Reading the interface of a minibinder for an MmcQ/YjbR protein

The target is an MmcQ/YjbR family DNA-binding protein: MTANDFRKIALSLPKAEEHSHMDHPDFRVAGKIFATLGYPDKSRGMVKLSPEEQHYFSKDYPDVFIPVKGAWGRRGATSVILKSAKKEALTKAIHAAWRNTAPKRLLGK

The starting binder is a minibinder of 94 residues: SITIRSLRREFRRLIREKGLEEGYGHVLMQFYLLPGGRPSRRQLYYMRKIRRLLKQLEEAEDPEEVKEVIEQISDAAAALEKAQYEDDAEAEAQ

The site spans target strands carrying His21, Lys32, Ile33, Thr36, Met46 and Lys48, loops carrying Met22, Tyr39 and Lys69, and a helix carrying Ala71, Trp72, Arg74 and Arg75. The binder meets it with helices 2 and 4. All structures and binding effects described here are computed, and none comes from a measurement. Each trial mutates the best design so far and is compared with it; mutations carry forward only where stated.

1. Does the binder bind the target better with Asp88Ser? In helix 4, Asp88 lies against target Lys32 and forms a salt bridge with it. No, predicted binding is worse. The variant cannot be placed reliably on the target, but a short, neutral serine presumably gives up the attraction to the lysine.

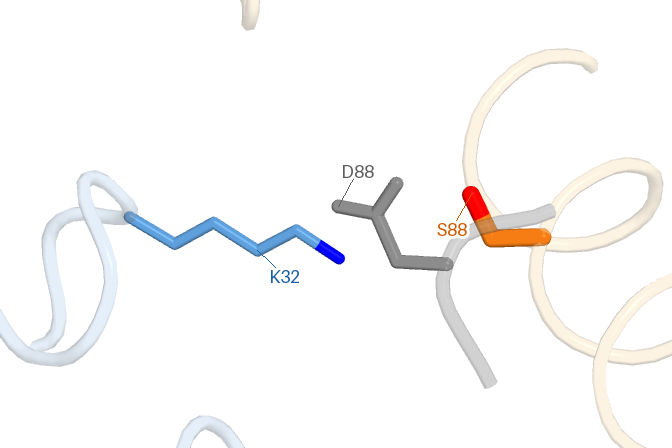
Asp88Ser beside target Lys32, with the old side chain gray, the new one orange and the target blue. Throughout, dashed lines are the polar contacts of just the one model drawn; a bond that most other predictions lack is treated as absent in the text.

2. If Gln30Met + Glu81Gln were built, would it beat the starting design? Gln30 in helix 2 rests on target Trp72, and Glu81 in helix 4 forms a salt bridge with target Lys48. Probably not; it is predicted to fall far short. No dependable bound structure emerges. Glutamine keeps the shape of glutamate without its charge, so the salt bridge is a suspect, although Met30 may share the blame.

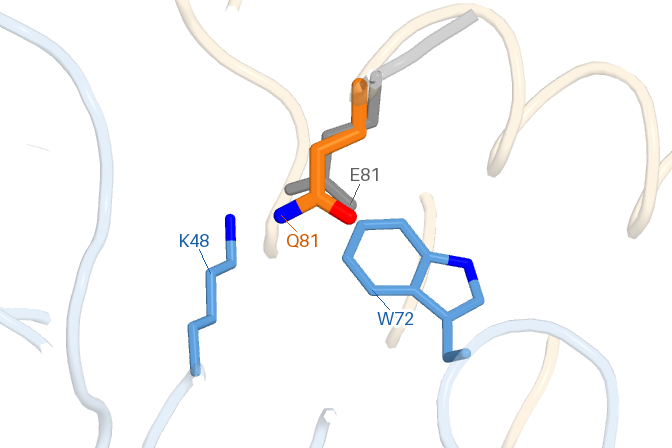
Glu81Gln with target Lys48 and Trp72.

3. Does Gly23Ser + Glu81Gly weaken or strengthen the binder's grip? Gly23 in helix 2 has no lasting target contact, while Glu81 pairs with target Lys48. It greatly weakens the predicted grip, and the binder's placement is uncertain. Both variants lacking Glu81 fare badly, which suggests the acid matters, though neither isolates it. Glycine may also loosen helix 4.

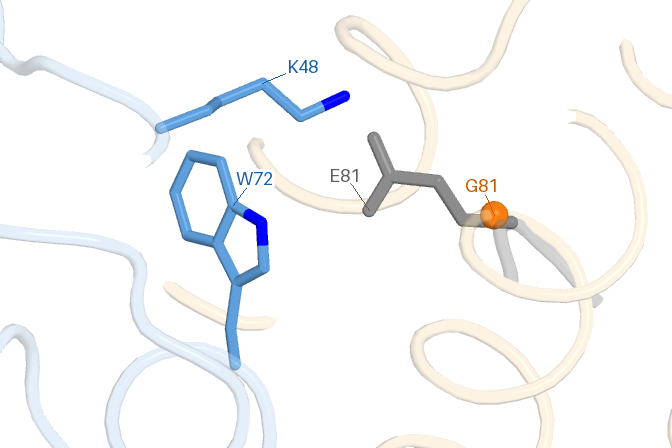
Glu81Gly with target Lys48 and Trp72.

4. Does Lys82Ile + Tyr85Met favor or disfavor binding? In helix 4, Lys82 sits near the similarly charged target Arg75, and Tyr85 leans on target Lys32 and Thr101. It disfavors predicted binding, leaving no trustworthy view of the new contacts. Losing the tyrosine ring may outweigh any relief from repulsion, but the two effects cannot be separated.

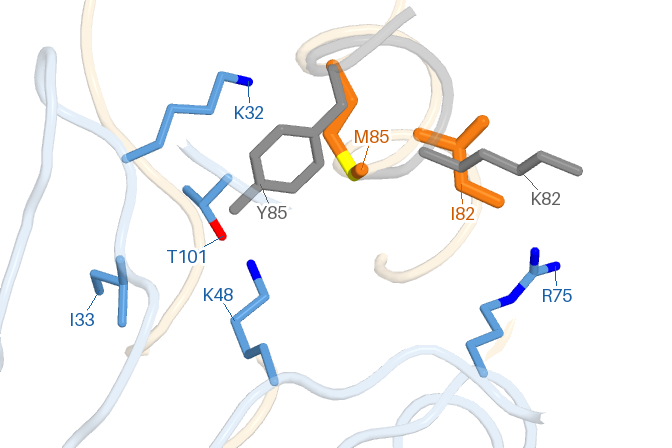
Lys82Ile + Tyr85Met with target Lys32, Lys48, Arg75 and Thr101.

5. Is binding better with Gly25Trp? Gly25 in helix 2 makes a backbone hydrogen bond to target Tyr39. No, it is predicted to be about the same. The tryptophan lies against target Tyr39 and Pro40, but binder His26 loses its backbone bond to Tyr39 and binder Met29 leaves target His24. The gains and losses plausibly cancel.

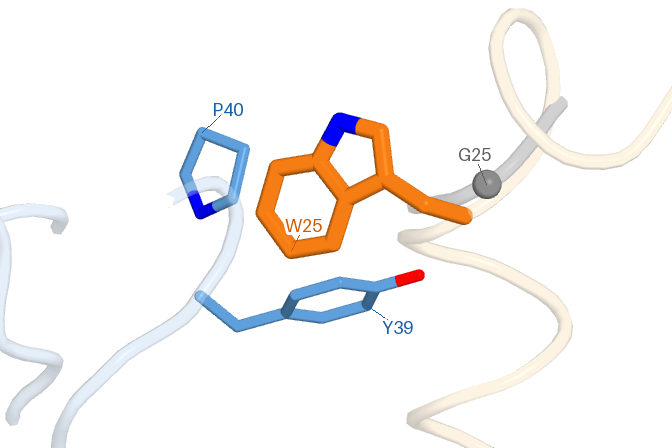
Gly25Trp with target Tyr39 and Pro40.

6. Would a Leu33Lys variant outdo the starting design? Leu33 in helix 2 nestles among target Ile33, Thr36 and Trp72. Probably not; its computed binding is weaker. Its position on the target is unresolved, but burying a charge among largely nonpolar neighbors is likely to be costly.

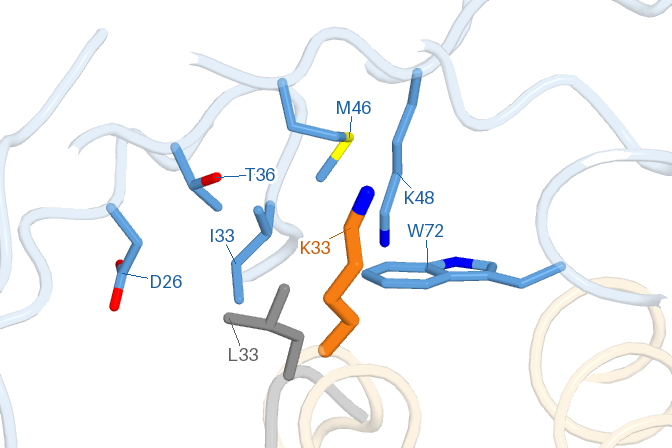
Leu33Lys, overlaid on the earlier design's pose, with target Ile33, Thr36, Lys48 and Trp72.

7. Does Ser74Asp loosen or tighten the binder's hold? Ser74 in helix 4 only grazes target Ala71 and Trp72. It tightens the predicted hold, and Asp74 is carried forward. The aspartate sits against target Ala71 and hydrogen bonds to its backbone, while binder Met29 loses contact with target Trp72. Carboxylates are good acceptors for backbone NH groups, which may explain the gain.

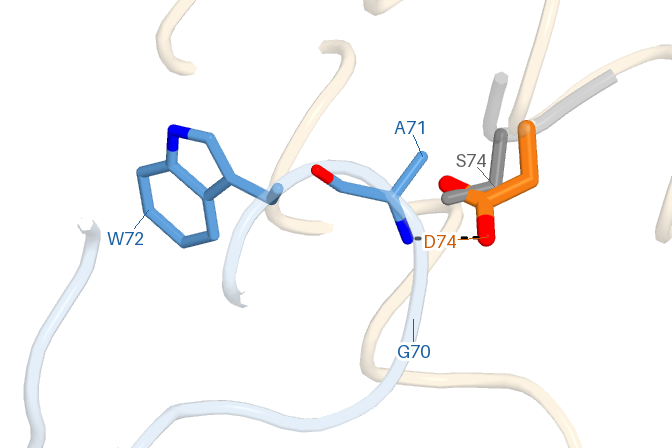
Ser74Asp with target Gly70, Ala71 and Trp72.

8. Does Leu28Tyr + Tyr32His help or hinder binding? In helix 2, Leu28 brushes target Met22, and Tyr32 lies against target His21 and Met22. It hinders predicted binding. Neither new side chain keeps a consistent contact with the target, so the likely cost is the packing that Tyr32 supplied, although that mutation is not tested alone.

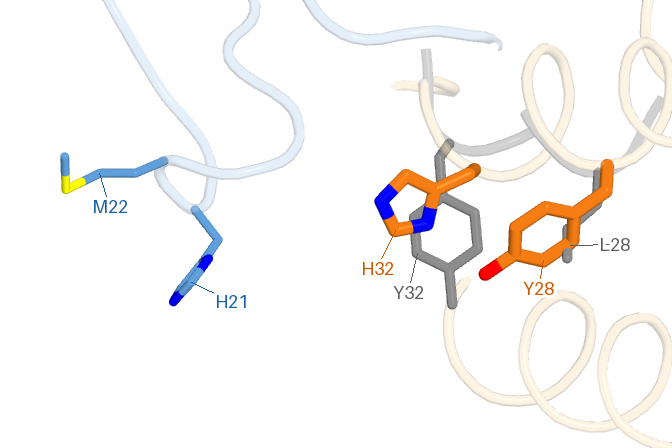
Leu28Tyr + Tyr32His with target His21 and Met22.

9. Does the binder do better with Ala78Trp? Ala78 in helix 4 sits directly against target Ala71. No, predicted binding is far worse, and no reliable complex emerges. Two alanines in contact imply closely spaced helices, which probably leave no room for an indole ring.

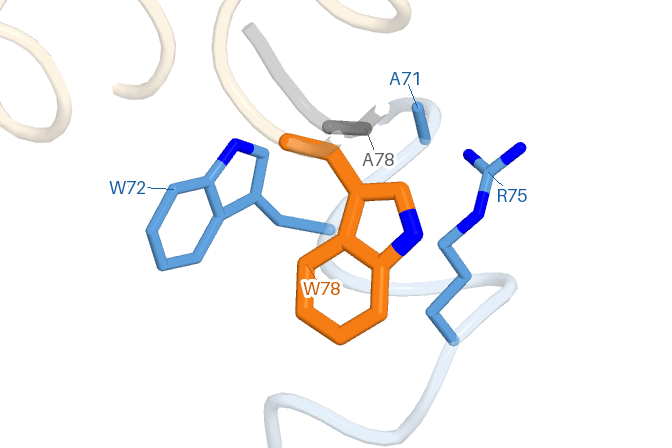
Ala78Trp with target Ala71, Trp72 and Arg75.

10. If Gly25Ile + Met29Ala were made, would it beat the best design so far? The Gly25 backbone bonds to target Tyr39, and Met29, also in helix 2, reaches target His21, His24 and Tyr39. Probably not; it is expected to fall short. Ile25 touches target Met22 in place of that bond, and Ala29 reaches only Tyr39. Uncovering the histidines, losing the bond, or both could be responsible.

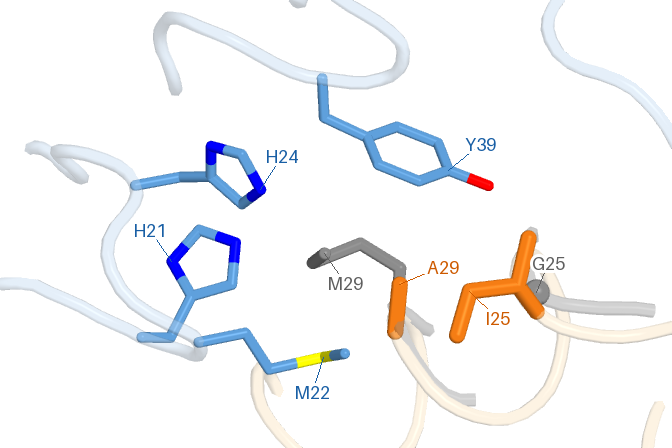
Gly25Ile + Met29Ala with target His21, Met22, His24 and Tyr39.

11. Does Leu28Phe + Gln30Phe weaken or strengthen the grip? Leu28 skims target Met22, and Gln30 rests on target Trp72. Neither; the predicted grip is essentially unchanged. Phe28 settles on Met22, and Phe30 meets target Met46, Val68 and Trp72. Nearby binder residues gain contacts too, but binder Leu33 leaves target Thr36 and Trp72, and binder Gly25 loses its bond to target Tyr39. The rings seem to trade one set of contacts for another.

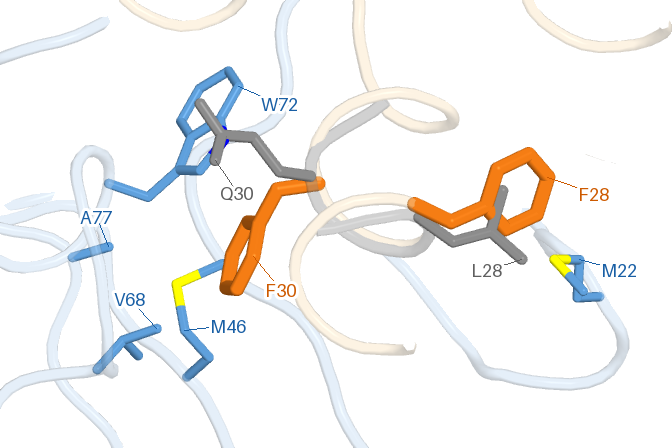
Leu28Phe + Gln30Phe with target Met22, Met46, Val68 and Trp72.

12. Is Lys82Tyr favorable or unfavorable for binding? Lys82 now makes only glancing contact with target Arg75. It is predicted to be neither. The tyrosine lies along Arg75 and hydrogen bonds to its backbone, while binder Gln84 gains contact with target Lys32, and binder Tyr85 with target Ile33 and Lys48. These added contacts do not explain the level outcome.

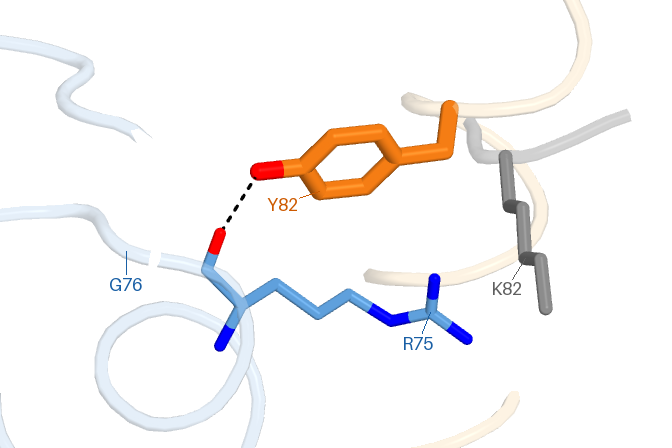
Lys82Tyr with target Arg75 and Gly76.

13. Is binding better with Leu33Lys now that the binder carries Asp74? Here Leu33 touches target His21, Ile33, Thr36 and Trp72. No, it is predicted to be far worse, again without a dependable bound structure. Lysine would probably have to shed water to enter this pocket, and the nearby target Lys48 may repel it.

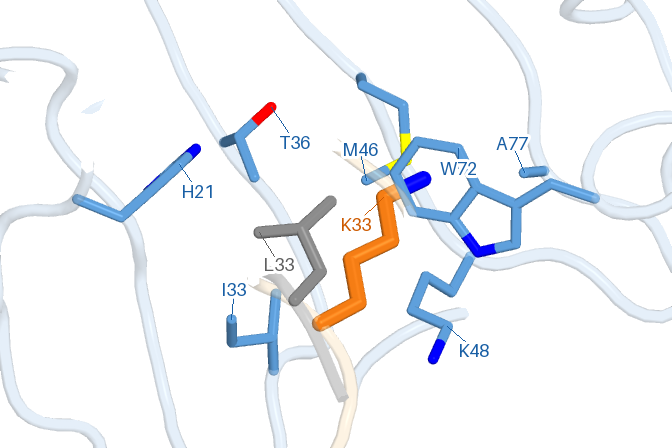
Leu33Lys, overlaid on the earlier design's pose, with target His21, Ile33, Thr36, Lys48 and Trp72.

14. Would a Leu33Trp variant surpass the best design so far? It replaces the same leucine, among target His21, Ile33, Thr36 and Trp72. Most likely, yes; predicted binding is far better, and Trp33 is carried forward. The ring presses against target His21, Ile33, Met46 and Trp72 and hydrogen bonds to His21. Binder His26, Met29 and Leu34 gain packing, though binder Gly25 loses its bond to target Tyr39. Tryptophan probably fills the pocket more completely than leucine, without the charge that lysine brings.

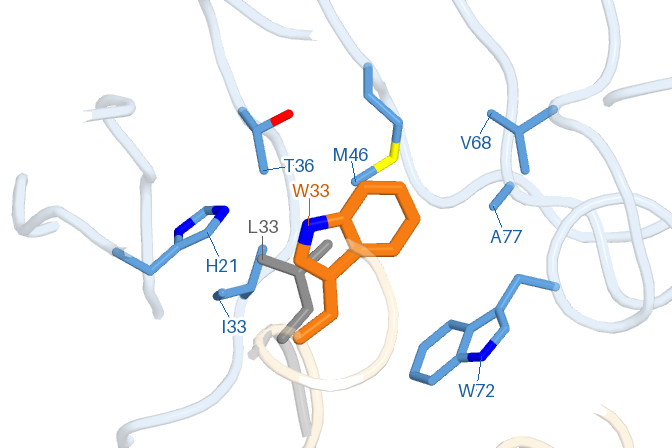
Leu33Trp with target His21, Ile33, Met46 and Trp72.

15. Does Met29Phe + Glu92Tyr loosen or tighten the hold? Met29 touches target Met22, His24 and Tyr39. Glu92, near the end of helix 4, rests on target Pro103 and Lys104 and bonds to the backbone of target Lys104 and Arg105. Neither; the computed hold is about the same. Phe29 adds target His21, while Tyr92 keeps only the packing on Lys104, and other contacts shift both ways. A gain in one helix may offset a loss in the other, or both changes may matter little.

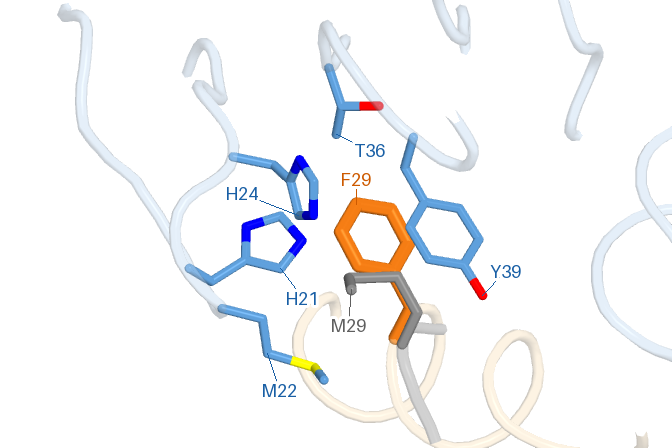
Met29Phe with target His21, Met22, His24 and Tyr39.

16. Does Asp74Gln favor or disfavor binding? Asp74 touches target Ala71 and hydrogen bonds to its backbone. It strongly disfavors predicted binding. Glutamine bonds instead to the backbone of target Lys69 and lies against target Gly70, while binder Ala78 loses its backbone bond to target Arg75. Since aspartate outperforms both the shorter serine and the longer glutamine, its reach and charge together appear to suit this spot.

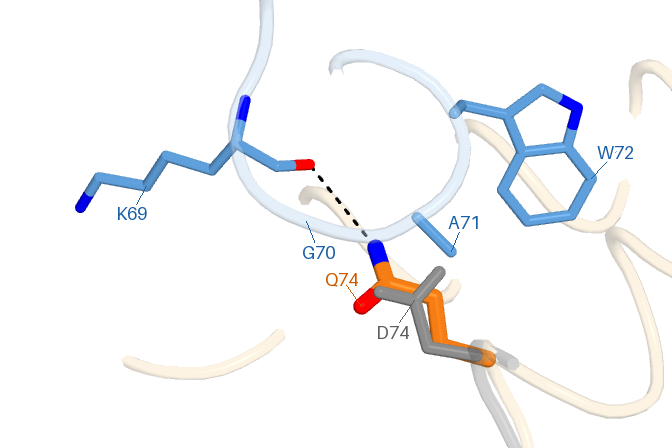
Asp74Gln with target Lys69, Gly70, Ala71 and Trp72.

17. Does the binder bind better with Gly23Glu? Gly23 has no regular partner on the target. No, predicted binding is about the same. Glu23 makes a backbone hydrogen bond to target Lys69. Among other shifts, binder Trp33 gains target Phe34 but loses both its bond and its packing with target His21, so the changes may balance out.

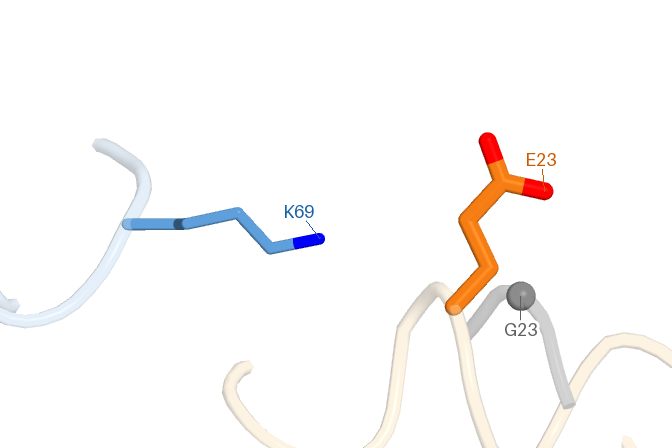
Gly23Glu with target Lys69.

18. If Gly23Glu + Tyr85Glu were built, would it beat the best design so far? Gly23 makes no sustained contact, while Tyr85 lies against target Lys32 and Thr101 and hydrogen bonds to target Lys48. Most likely, yes; predicted binding improves, and both mutations are kept. Glu23 again makes its backbone bond to target Lys69, and Glu85 forms salt bridges with target Lys48 and Arg75. Binder Trp33 gains target Phe34, Ala35 and Lys48 but loses its bond to target His21. Because Gly23Glu alone changes little, the gain probably comes from Glu85 pairing with those positive charges, at least when Glu23 is present.

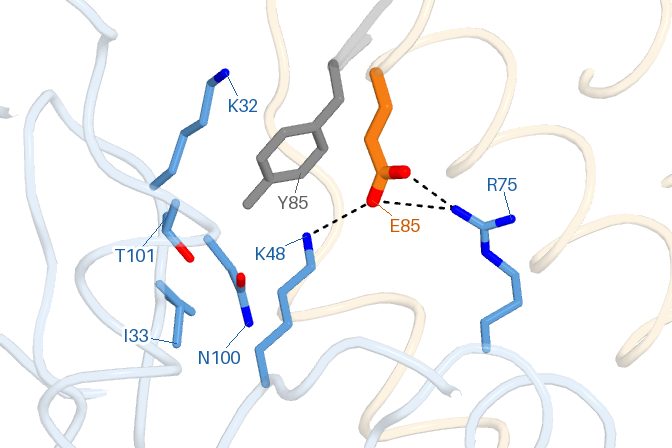
Tyr85Glu with target Lys32, Lys48, Arg75 and Thr101.

The best design overall carries Gly23Glu + Leu33Trp + Ser74Asp + Tyr85Glu. It is predicted to bind far better than the start, and its interface is modelled with confidence.

Its sequence is: SITIRSLRREFRRLIREKGLEEEYGHVLMQFYWLPGGRPSRRQLYYMRKIRRLLKQLEEAEDPEEVKEVIEQIDDAAAALEKAQEEDDAEAEAQ

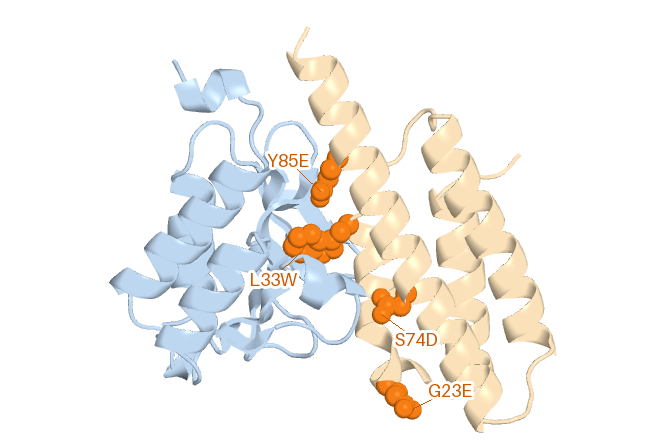
The whole final complex, with the target pale blue, the binder pale orange and the side chains that differ from the start as orange spheres.

What does this target want from a binder? On helix 2, the predictions favor a large aromatic at position 33, where tryptophan fills the pocket around target Ile33, Met46 and Trp72. Beside it, methionine or phenylalanine at 29 and tyrosine at 32 cover the patch around target His21, though the evidence for these comes from paired mutations.

On helix 4, the predictions favor acids: Asp74 against the backbone of target Ala71, Glu85 and probably Glu81 facing target Lys48 and Arg75, and Asp88 facing target Lys32. Binder position 78 appears best kept small.

The predictions argue against lysine at binder position 33, tryptophan at 78, glutamine at 74 and removing the acids that face target Lys32 and Lys48. Extra aromatic rings at binder positions 25, 28, 30 and 82 add contacts without improving predicted binding, so each new contact needs weighing against what happens across the rest of the interface.